Biochemist: The target is a bacterial integron gene cassette protein.

Target sequence: MAEGSDREISVDDSISVEPLDADKVQRIQTFLGLAGLQGAPSLSDAGIFYVRPHDGISLGSSRVESALQHLKTQYHQLRFELLSE

Starting minibinder: PSAEELRRMRIRRYKREIRALYRRLVELLRRSGEEEKIKEARRMYERIMKSDSLEAVREAAEMLRYLVRMKEEEQQ

Folding the sequences together gives this model.
């Protein structure tokens, strides 16, 4: 029964379900690498990007916090989750 | 100029900025001996210079502005 799906028309990708393309993922990963971090998109939750430090980088540094804030500003529909591991 | 011509002009303007920022970033990375990061920056630069997406070049310019500023402050 496809007729009930007209209520699903309100689910548009302008809200937060727009998939990241591979080029955008790669640019974010390159930015993170240059800032001393690494990351990958969530396999299960669209719009989430997990971030962790490279070996030897302090999570509490102002540089790490500043880099994440830049990404949050530039990609306001993404969530960046910093992992302590 | 048509909408498409304006779009191409903006892309060219961003690419000029990206080239300048990239050269500066490589200079800063070389001073700090970060040769592997130069390779990463070059790969991103080469892909973005082939792009015909206004959104992609704008994003790359913003990222490069941040990275240059970060590296300049680090070397102060």
């Amino acid at each position: 029964m496809a007729e009930g799906s007209d209520r699903e028309i309100s689910v548009d990708d302008s809200i937060s379900v727009e998939p990241l393309d591979a080029d955008k993922v790669q640019r974010i990963q390159t930015f993170l690498g240059l800032a001393g971090l690494q990351g990958a998109p969530s396999l299960s939750d669209a719009g989430i990007f997990y971030v962790r430090p490279h070996d030897g980088i302090s999570l509490g540094s102002s540089r790490v916090e500043s880099a994440l804030q830049h990404l949050k500003t530039q990609y306001h529909q993404l969530r960046f989750e910093l992992l302590s591991e | 100029p048509s909408a498409e011509e304006l779009r191409r002009m903006r892309i060219r303007r961003y690419k000029r900025e990206i080239r300048a920022l990239y050269r500066r970033l490589v200079e800063l990375l070389r001073r700090s001996g970060e040769e592997e990061k130069i390779k990463e920056a070059r790969r991103m630069y080469e892909r973005i210079m082939k792009s015909d997406s206004l959104e992609a070049v704008r994003e790359a310019a913003e990222m490069l502005r941040y990275l240059v500023r970060m590296k300049e402050e680090e070397q102060q």

All structures and outcomes here come from computation, and none from experiment.

Is Lys37Arg with Glu74His a predicted upgrade over the starting binder?

Structural biologist: No, it's a predicted downgrade. In the binder's second helix, Arg37 keeps lysine's packing against target Leu34 and adds a hydrogen bond to the Gly33 backbone. In its third helix, His74 trades a salt bridge with target Arg63 for a hydrogen bond and packing. Losing that charge pair may outweigh the gain.

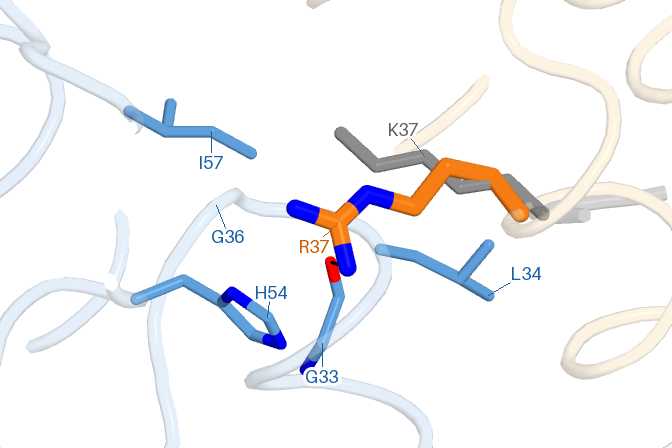
Lys37Arg near target Gly33 and Leu34, with the old side chain gray, the new one orange and target residues blue. The close-ups each come from a single predicted structure, whose polar contacts are dashed; the discussion ignores those that don't recur across predictions.

Biochemist: Would Glu59Asn with Leu67Val be expected to disrupt binding?

Structural biologist: Yes, severely, in the model. Both sit in the third helix. Glu59 forms salt bridges with target Lys24 and Arg27 and hydrogen-bonds to Tyr75, whereas the shorter, neutral asparagine keeps only a backbone hydrogen bond to Gln74. Val67 still meets target Phe31 and Leu34, so I suspect the lost charge more.

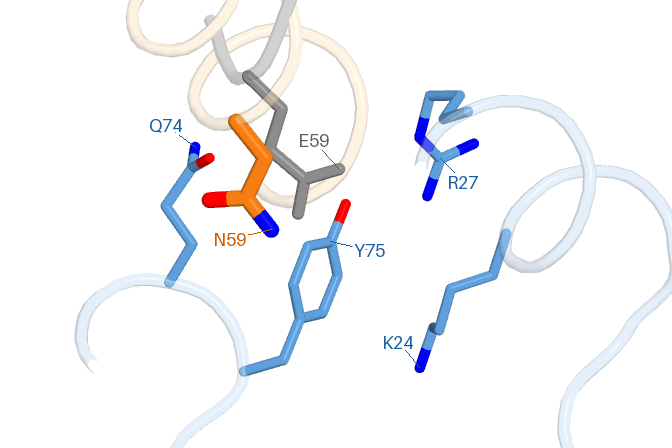
Glu59Asn beside target Lys24, Arg27, Gln74 and Tyr75.

Biochemist: Does Lys37Thr with Glu55Asp favour or disfavour predicted binding?

Structural biologist: It strongly disfavours it. Thr37 only grazes target Leu34, and Asp55, in the third helix, loses glutamate's salt bridge to target Lys24. Both are perhaps too short. The binder shifts, and its new contacts apparently don't compensate.

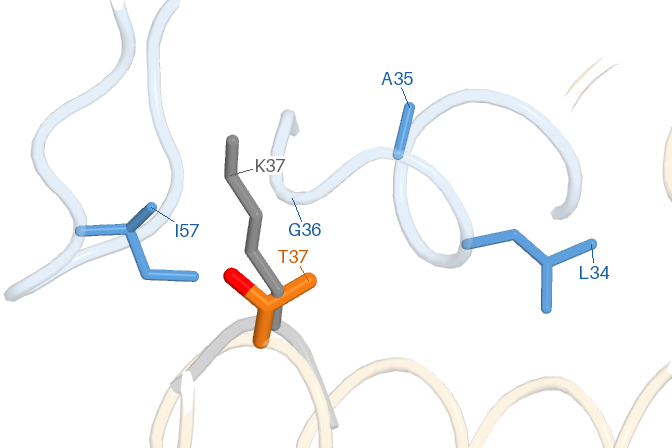
Lys37Thr near target Leu34 and Ile57, with the old binder overlaid on the new pose.

Biochemist: Is Lys37Asp with Lys71Ile an upgrade in the predictions?

Structural biologist: No, it's a large downgrade. Ile71 removes a third-helix positive charge near target Arg63, which sounds helpful, but makes no stable contact. Asp37 still touches target Leu34, though a short acid probably suits that greasy neighbour poorly. Binder Glu59 also loses target Lys24.

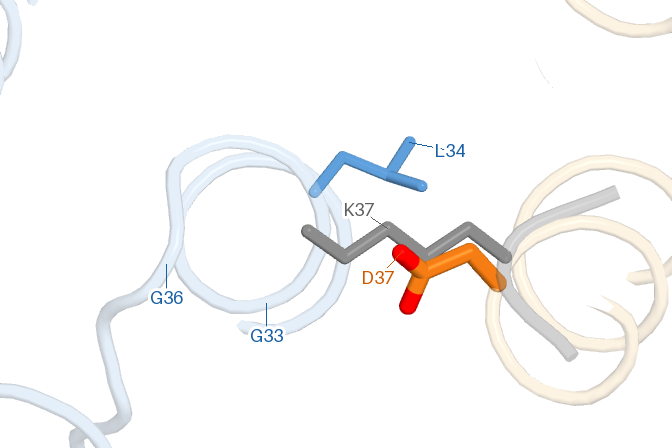
Lys37Asp beside target Gly33, Leu34 and Gly36.

Biochemist: Would Arg47Val with Glu74Arg disrupt modelled binding?

Structural biologist: Yes, it's badly disrupted, and no reliable pose emerges. Valine can't reproduce the hydrogen bond from second-helix Arg47 to target Gln26, and Arg74 would put a positive charge where glutamate pairs with target Arg63. Either could be responsible.

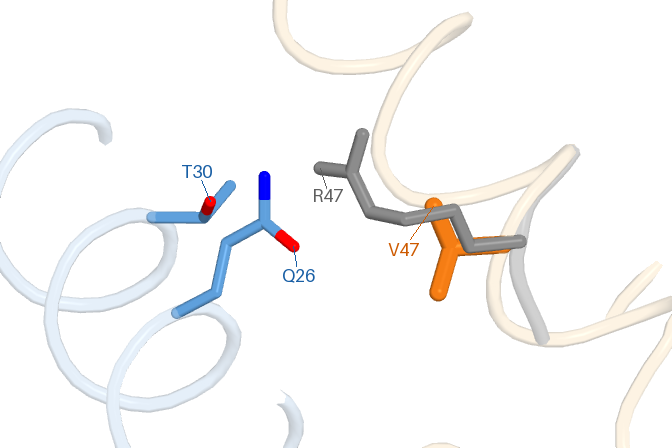
Arg47Val near target Gln26 and Thr30, overlaid on the earlier design's pose.

Biochemist: How does Leu25Ala with Glu40Gln bear on predicted binding?

Structural biologist: It heavily disfavours it. First-helix Leu25 only brushes target Leu34, and alanine loses that touch. Second-helix Glu40 skims target Thr30, Gly33 and Leu34, and glutamine only Thr30. Such small contact changes don't explain the drop, though Leu25 might support the binder's own fold.

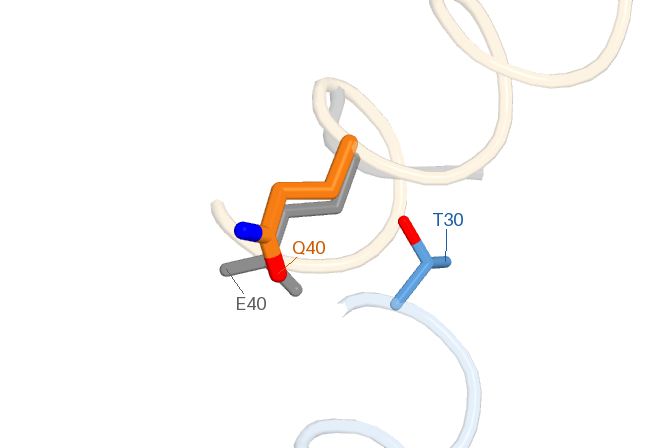
Glu40Gln near target Thr30, with the old binder overlaid on the new pose.

Biochemist: Is Glu59Tyr with Leu67Ile a computed upgrade over the running best?

Structural biologist: No, it's a steep downgrade, without a trustworthy pose. Tyrosine is bulky and can't replace Glu59's salt bridges to target Lys24 and Arg27. Isoleucine branches close to the backbone and may fit target Phe31 and Leu34 less well than leucine.

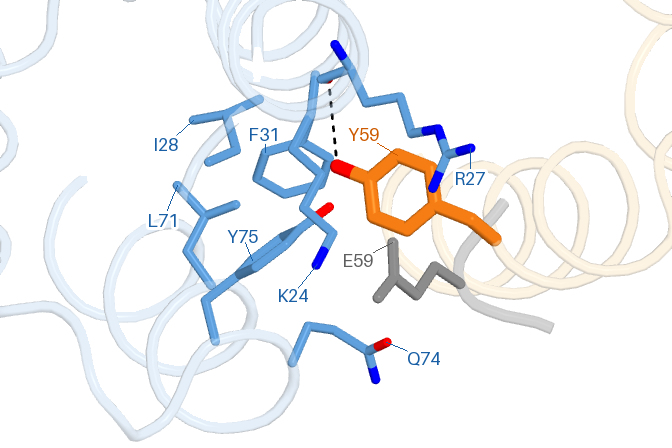
Glu59Tyr among target Lys24, Arg27, Gln74 and Tyr75.

Biochemist: Would Ala41Glu with Arg47Lys be predicted to disrupt binding?

Structural biologist: Yes, severely, and the model can't place the binder with confidence. Second-helix Ala41 lies just against target Leu34, so glutamate would bring bulk and charge to a hydrophobic spot. Lysine keeps Arg47's charge near target Gln26 and seems the milder substitution.

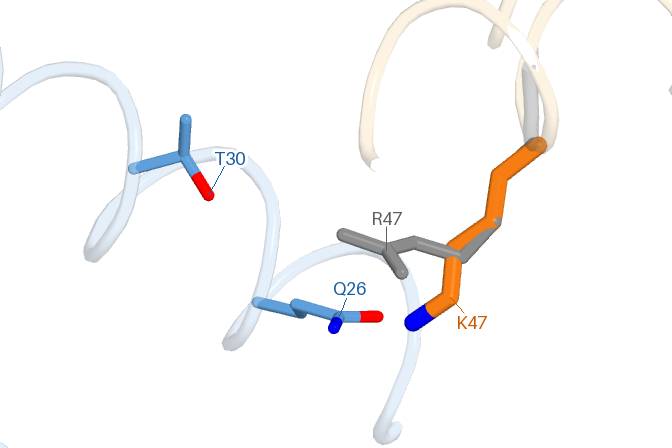
Arg47Lys near target Gln26 and Thr30, overlaid on the earlier design's pose.

Biochemist: What does the model make of Leu25His with Met63Phe?

Structural biologist: The pair strongly disfavours predicted binding, leaving no dependable pose. Flexible Met63, in the third helix, nestles among target Arg27, Ile28, Phe31, Gln74 and Tyr75, where a rigid ring may not fit. His25 also puts a polar group in place of a leucine, so the cause is uncertain.

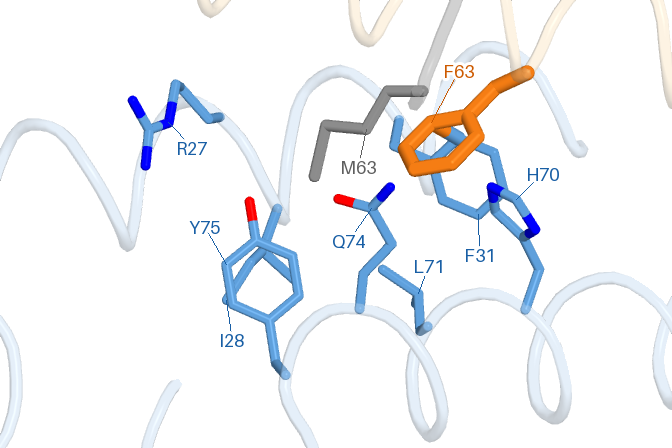
Met63Phe among target Arg27, Ile28, Phe31, Gln74 and Tyr75.

Biochemist: Is Glu17Gln with Arg47Lys a predicted upgrade?

Structural biologist: Yes, it's an upgrade in the model, and both substitutions carry forward. Lys47 keeps the hydrogen bond to target Gln26 and adds a salt bridge to Asp23. That is the likelier source of the gain, since first-helix position 17 makes no lasting target contact with either side chain. It also suggests Ala41Glu was the trouble earlier.

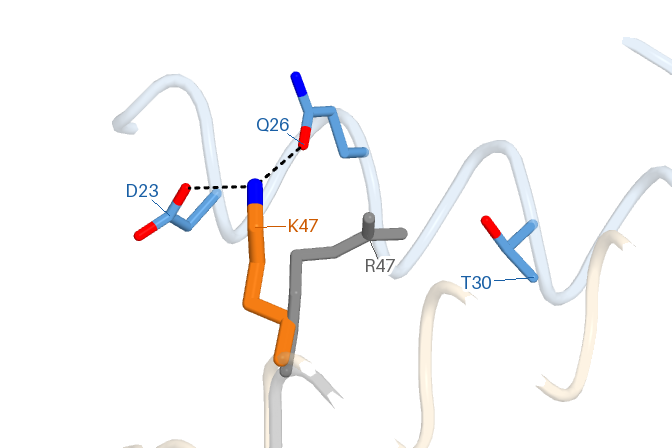
Arg47Lys beside target Asp23, Gln26 and Thr30.

Biochemist: Would Tyr66Ala with Leu67Lys disrupt predicted binding?

Structural biologist: Yes, drastically, with no credible pose. Third-helix Tyr66 rests on target Phe31 and His70 and hydrogen-bonds to Ser66 and the Ala67 backbone, which alanine's methyl can't reproduce. Lysine would push a charge into Leu67's hydrophobic seat on target Phe31, Leu34 and Ala35. This design can't separate the effects.

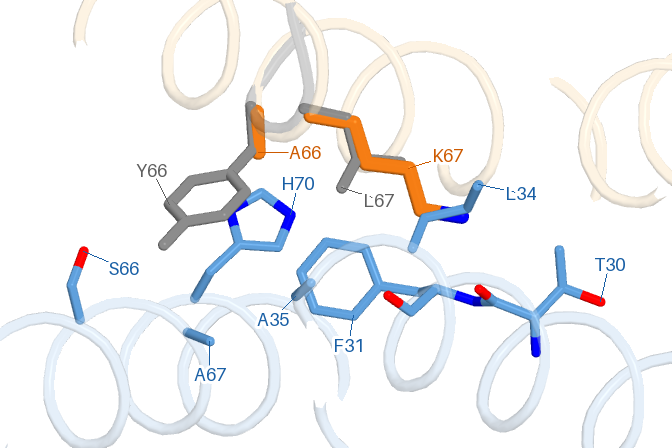
Tyr66Ala and Leu67Lys near target Phe31, Leu34 and His70, overlaid on the earlier design's pose.

Biochemist: Does Met44Phe with Tyr66Phe favour or disfavour modelled binding?

Structural biologist: It does neither, so the running best stands. Second-helix Phe44 covers target Arg27 and Thr30 as methionine does. Phe66 keeps the ring's packing without the hydrogen bonds, and binder Glu59 loses its bridge to target Lys24, suggesting those polar contacts are dispensable.

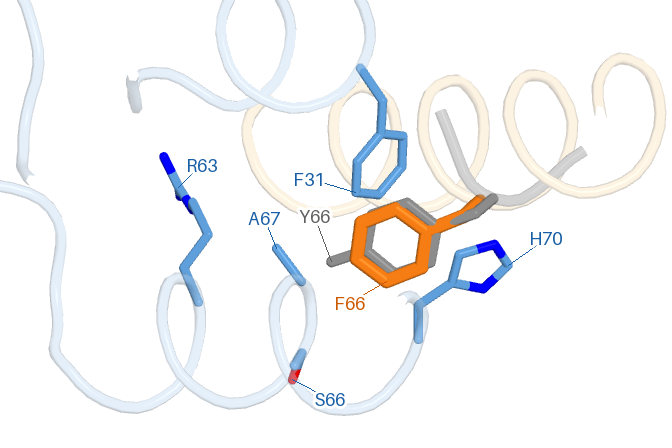
Tyr66Phe beside target Phe31, Ser66, Ala67 and His70.

Biochemist: Is Met63Glu with Leu67Met an expected upgrade?

Structural biologist: No, it's a major downgrade. Glu63 gains a salt bridge to target Arg27 and hydrogen bonds to Gln74 and Tyr75, but loses Ile28, while Met67 loses target Ala35. The new polar contacts probably don't repay the cost of burying a charge beside target Phe31.

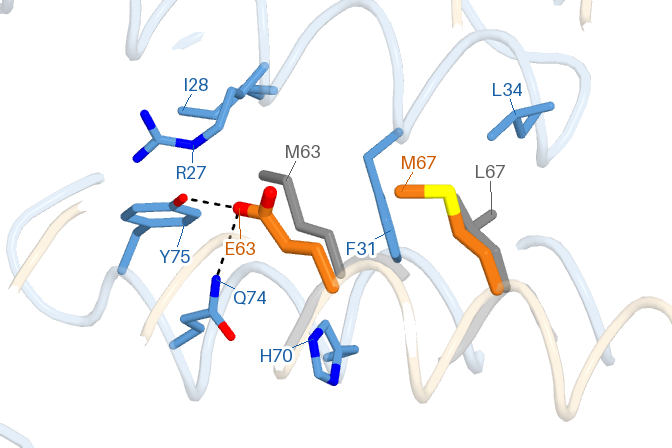
Met63Glu and Leu67Met near target Arg27, Phe31, Leu34 and Tyr75.

Biochemist: Would Lys37Thr with Ala41Val disrupt binding in the model?

Structural biologist: Yes, greatly. Both positions still lean on target Leu34, so the contacts offer little explanation. Threonine and valine both branch near the backbone, which may strain the second helix or crowd this spot.

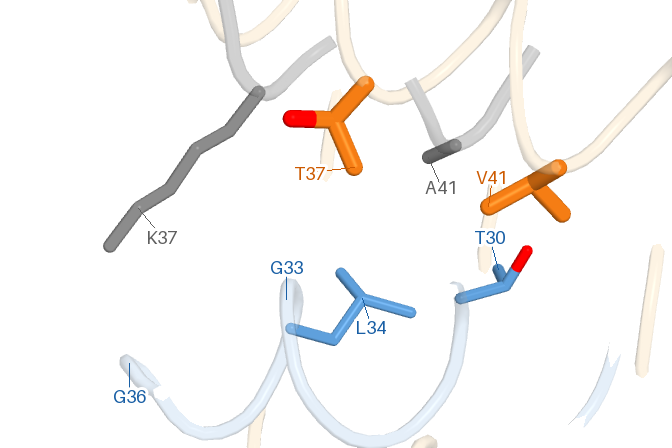
Lys37Thr and Ala41Val around target Gly33 and Leu34.

Biochemist: How does predicted binding respond to Ala56Ile with Glu59Gly?

Structural biologist: The pair sharply disfavours it, and no convincing pose remains. Glycine removes Glu59's charged side chain and may loosen the third helix. Isoleucine adds bulk where Ala56 just reaches target Arg27. Every replacement of Glu59 so far fares poorly, though always alongside another substitution.

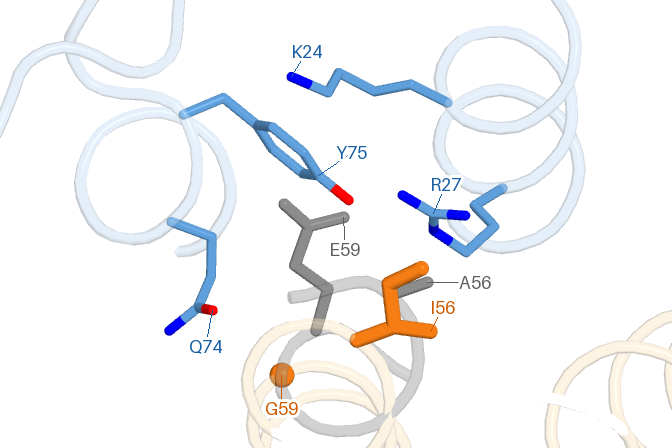
Ala56Ile and Glu59Gly near target Lys24, Arg27 and Tyr75.

Biochemist: Is Glu40Leu with Tyr66Ala a predicted upgrade over the running best?

Structural biologist: Yes, it's a predicted upgrade, and both are kept. Where glutamate only grazes target Thr30, Leu40 packs against Thr30, Gly33 and Leu34, plausibly a better match for this uncharged surface. Ala66 retains only target His70, but binder Met70 leaves Ala35 for Phe31 and Ser66, perhaps filling in for the ring. Binder Lys37 also gains a salt bridge to target Asp55. Neither substitution can take sole credit, but Leu67Lys now looks the likelier culprit in the earlier Tyr66Ala design.

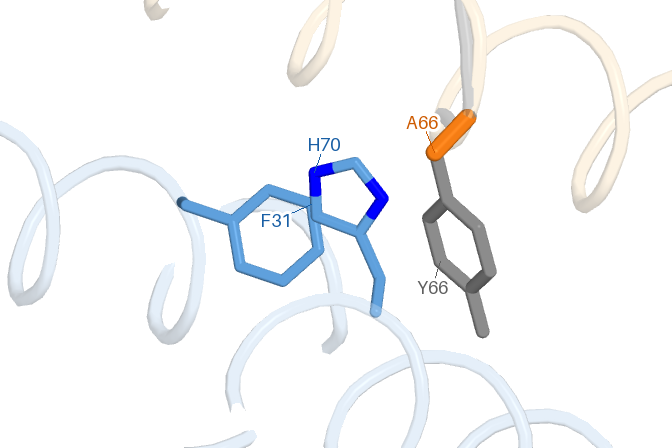
Tyr66Ala near target Phe31 and His70, with the old binder overlaid on the new pose.

Biochemist: Would Ala41Met with Met44Arg be expected to disrupt binding?

Structural biologist: Yes, severely, with no reliable pose predicted. Methionine may be too large for Ala41's place against target Leu34. Arginine would replace Met44's nonpolar contact with target Thr30 and bring a positive charge near target Arg27.

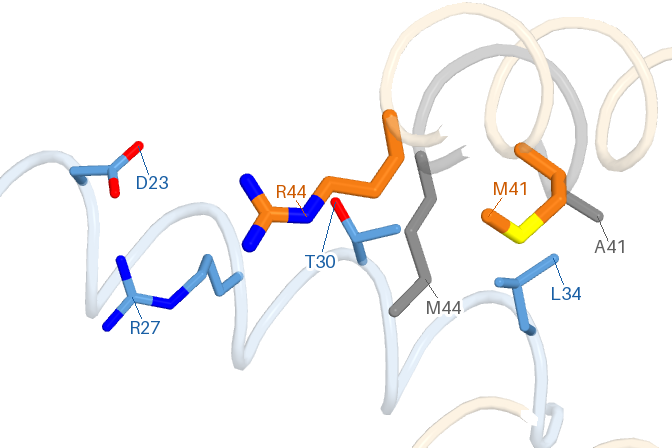
Ala41Met and Met44Arg near target Arg27, Thr30 and Leu34.

Biochemist: Which design is best overall, and what does this target want?

Structural biologist: The one carrying Glu17Gln, Glu40Leu, Arg47Lys and Tyr66Ala, which has a confidently modelled interface and better predicted binding than the start.

Final sequence: PSAEELRRMRIRRYKRQIRALYRRLVELLRRSGEEEKIKLARRMYEKIMKSDSLEAVREAAEMLRALVRMKEEEQQ

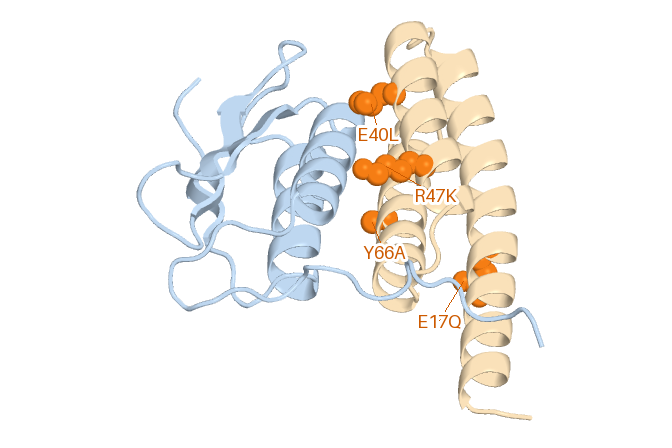
The whole final complex, with the target pale blue, the binder pale orange and side chains that differ from the start as orange spheres.

Structural biologist: The predictions favour a hydrophobic centre, with binder Met63, Leu67 and Met70 around target Phe31, and binder Leu40, a small Ala41 and a nonpolar residue at 44 along target Thr30 to Leu34. Binder position 66 can be aromatic, or alanine when accompanied by Leu40.

Around that centre they favour long, complementary charges: binder Lys37 for target Asp55, Lys47 for Asp23, Glu55 for Lys24, Glu59 for Arg27 and Glu74 for Arg63.

Because substitutions come in pairs, the cautions are inferences. The predictions argue against charge at binder 63 or 67, a ring at 63, anything larger than alanine at 41, replacing Leu25 or Leu67, and shortening, neutralising or reversing those charged partners.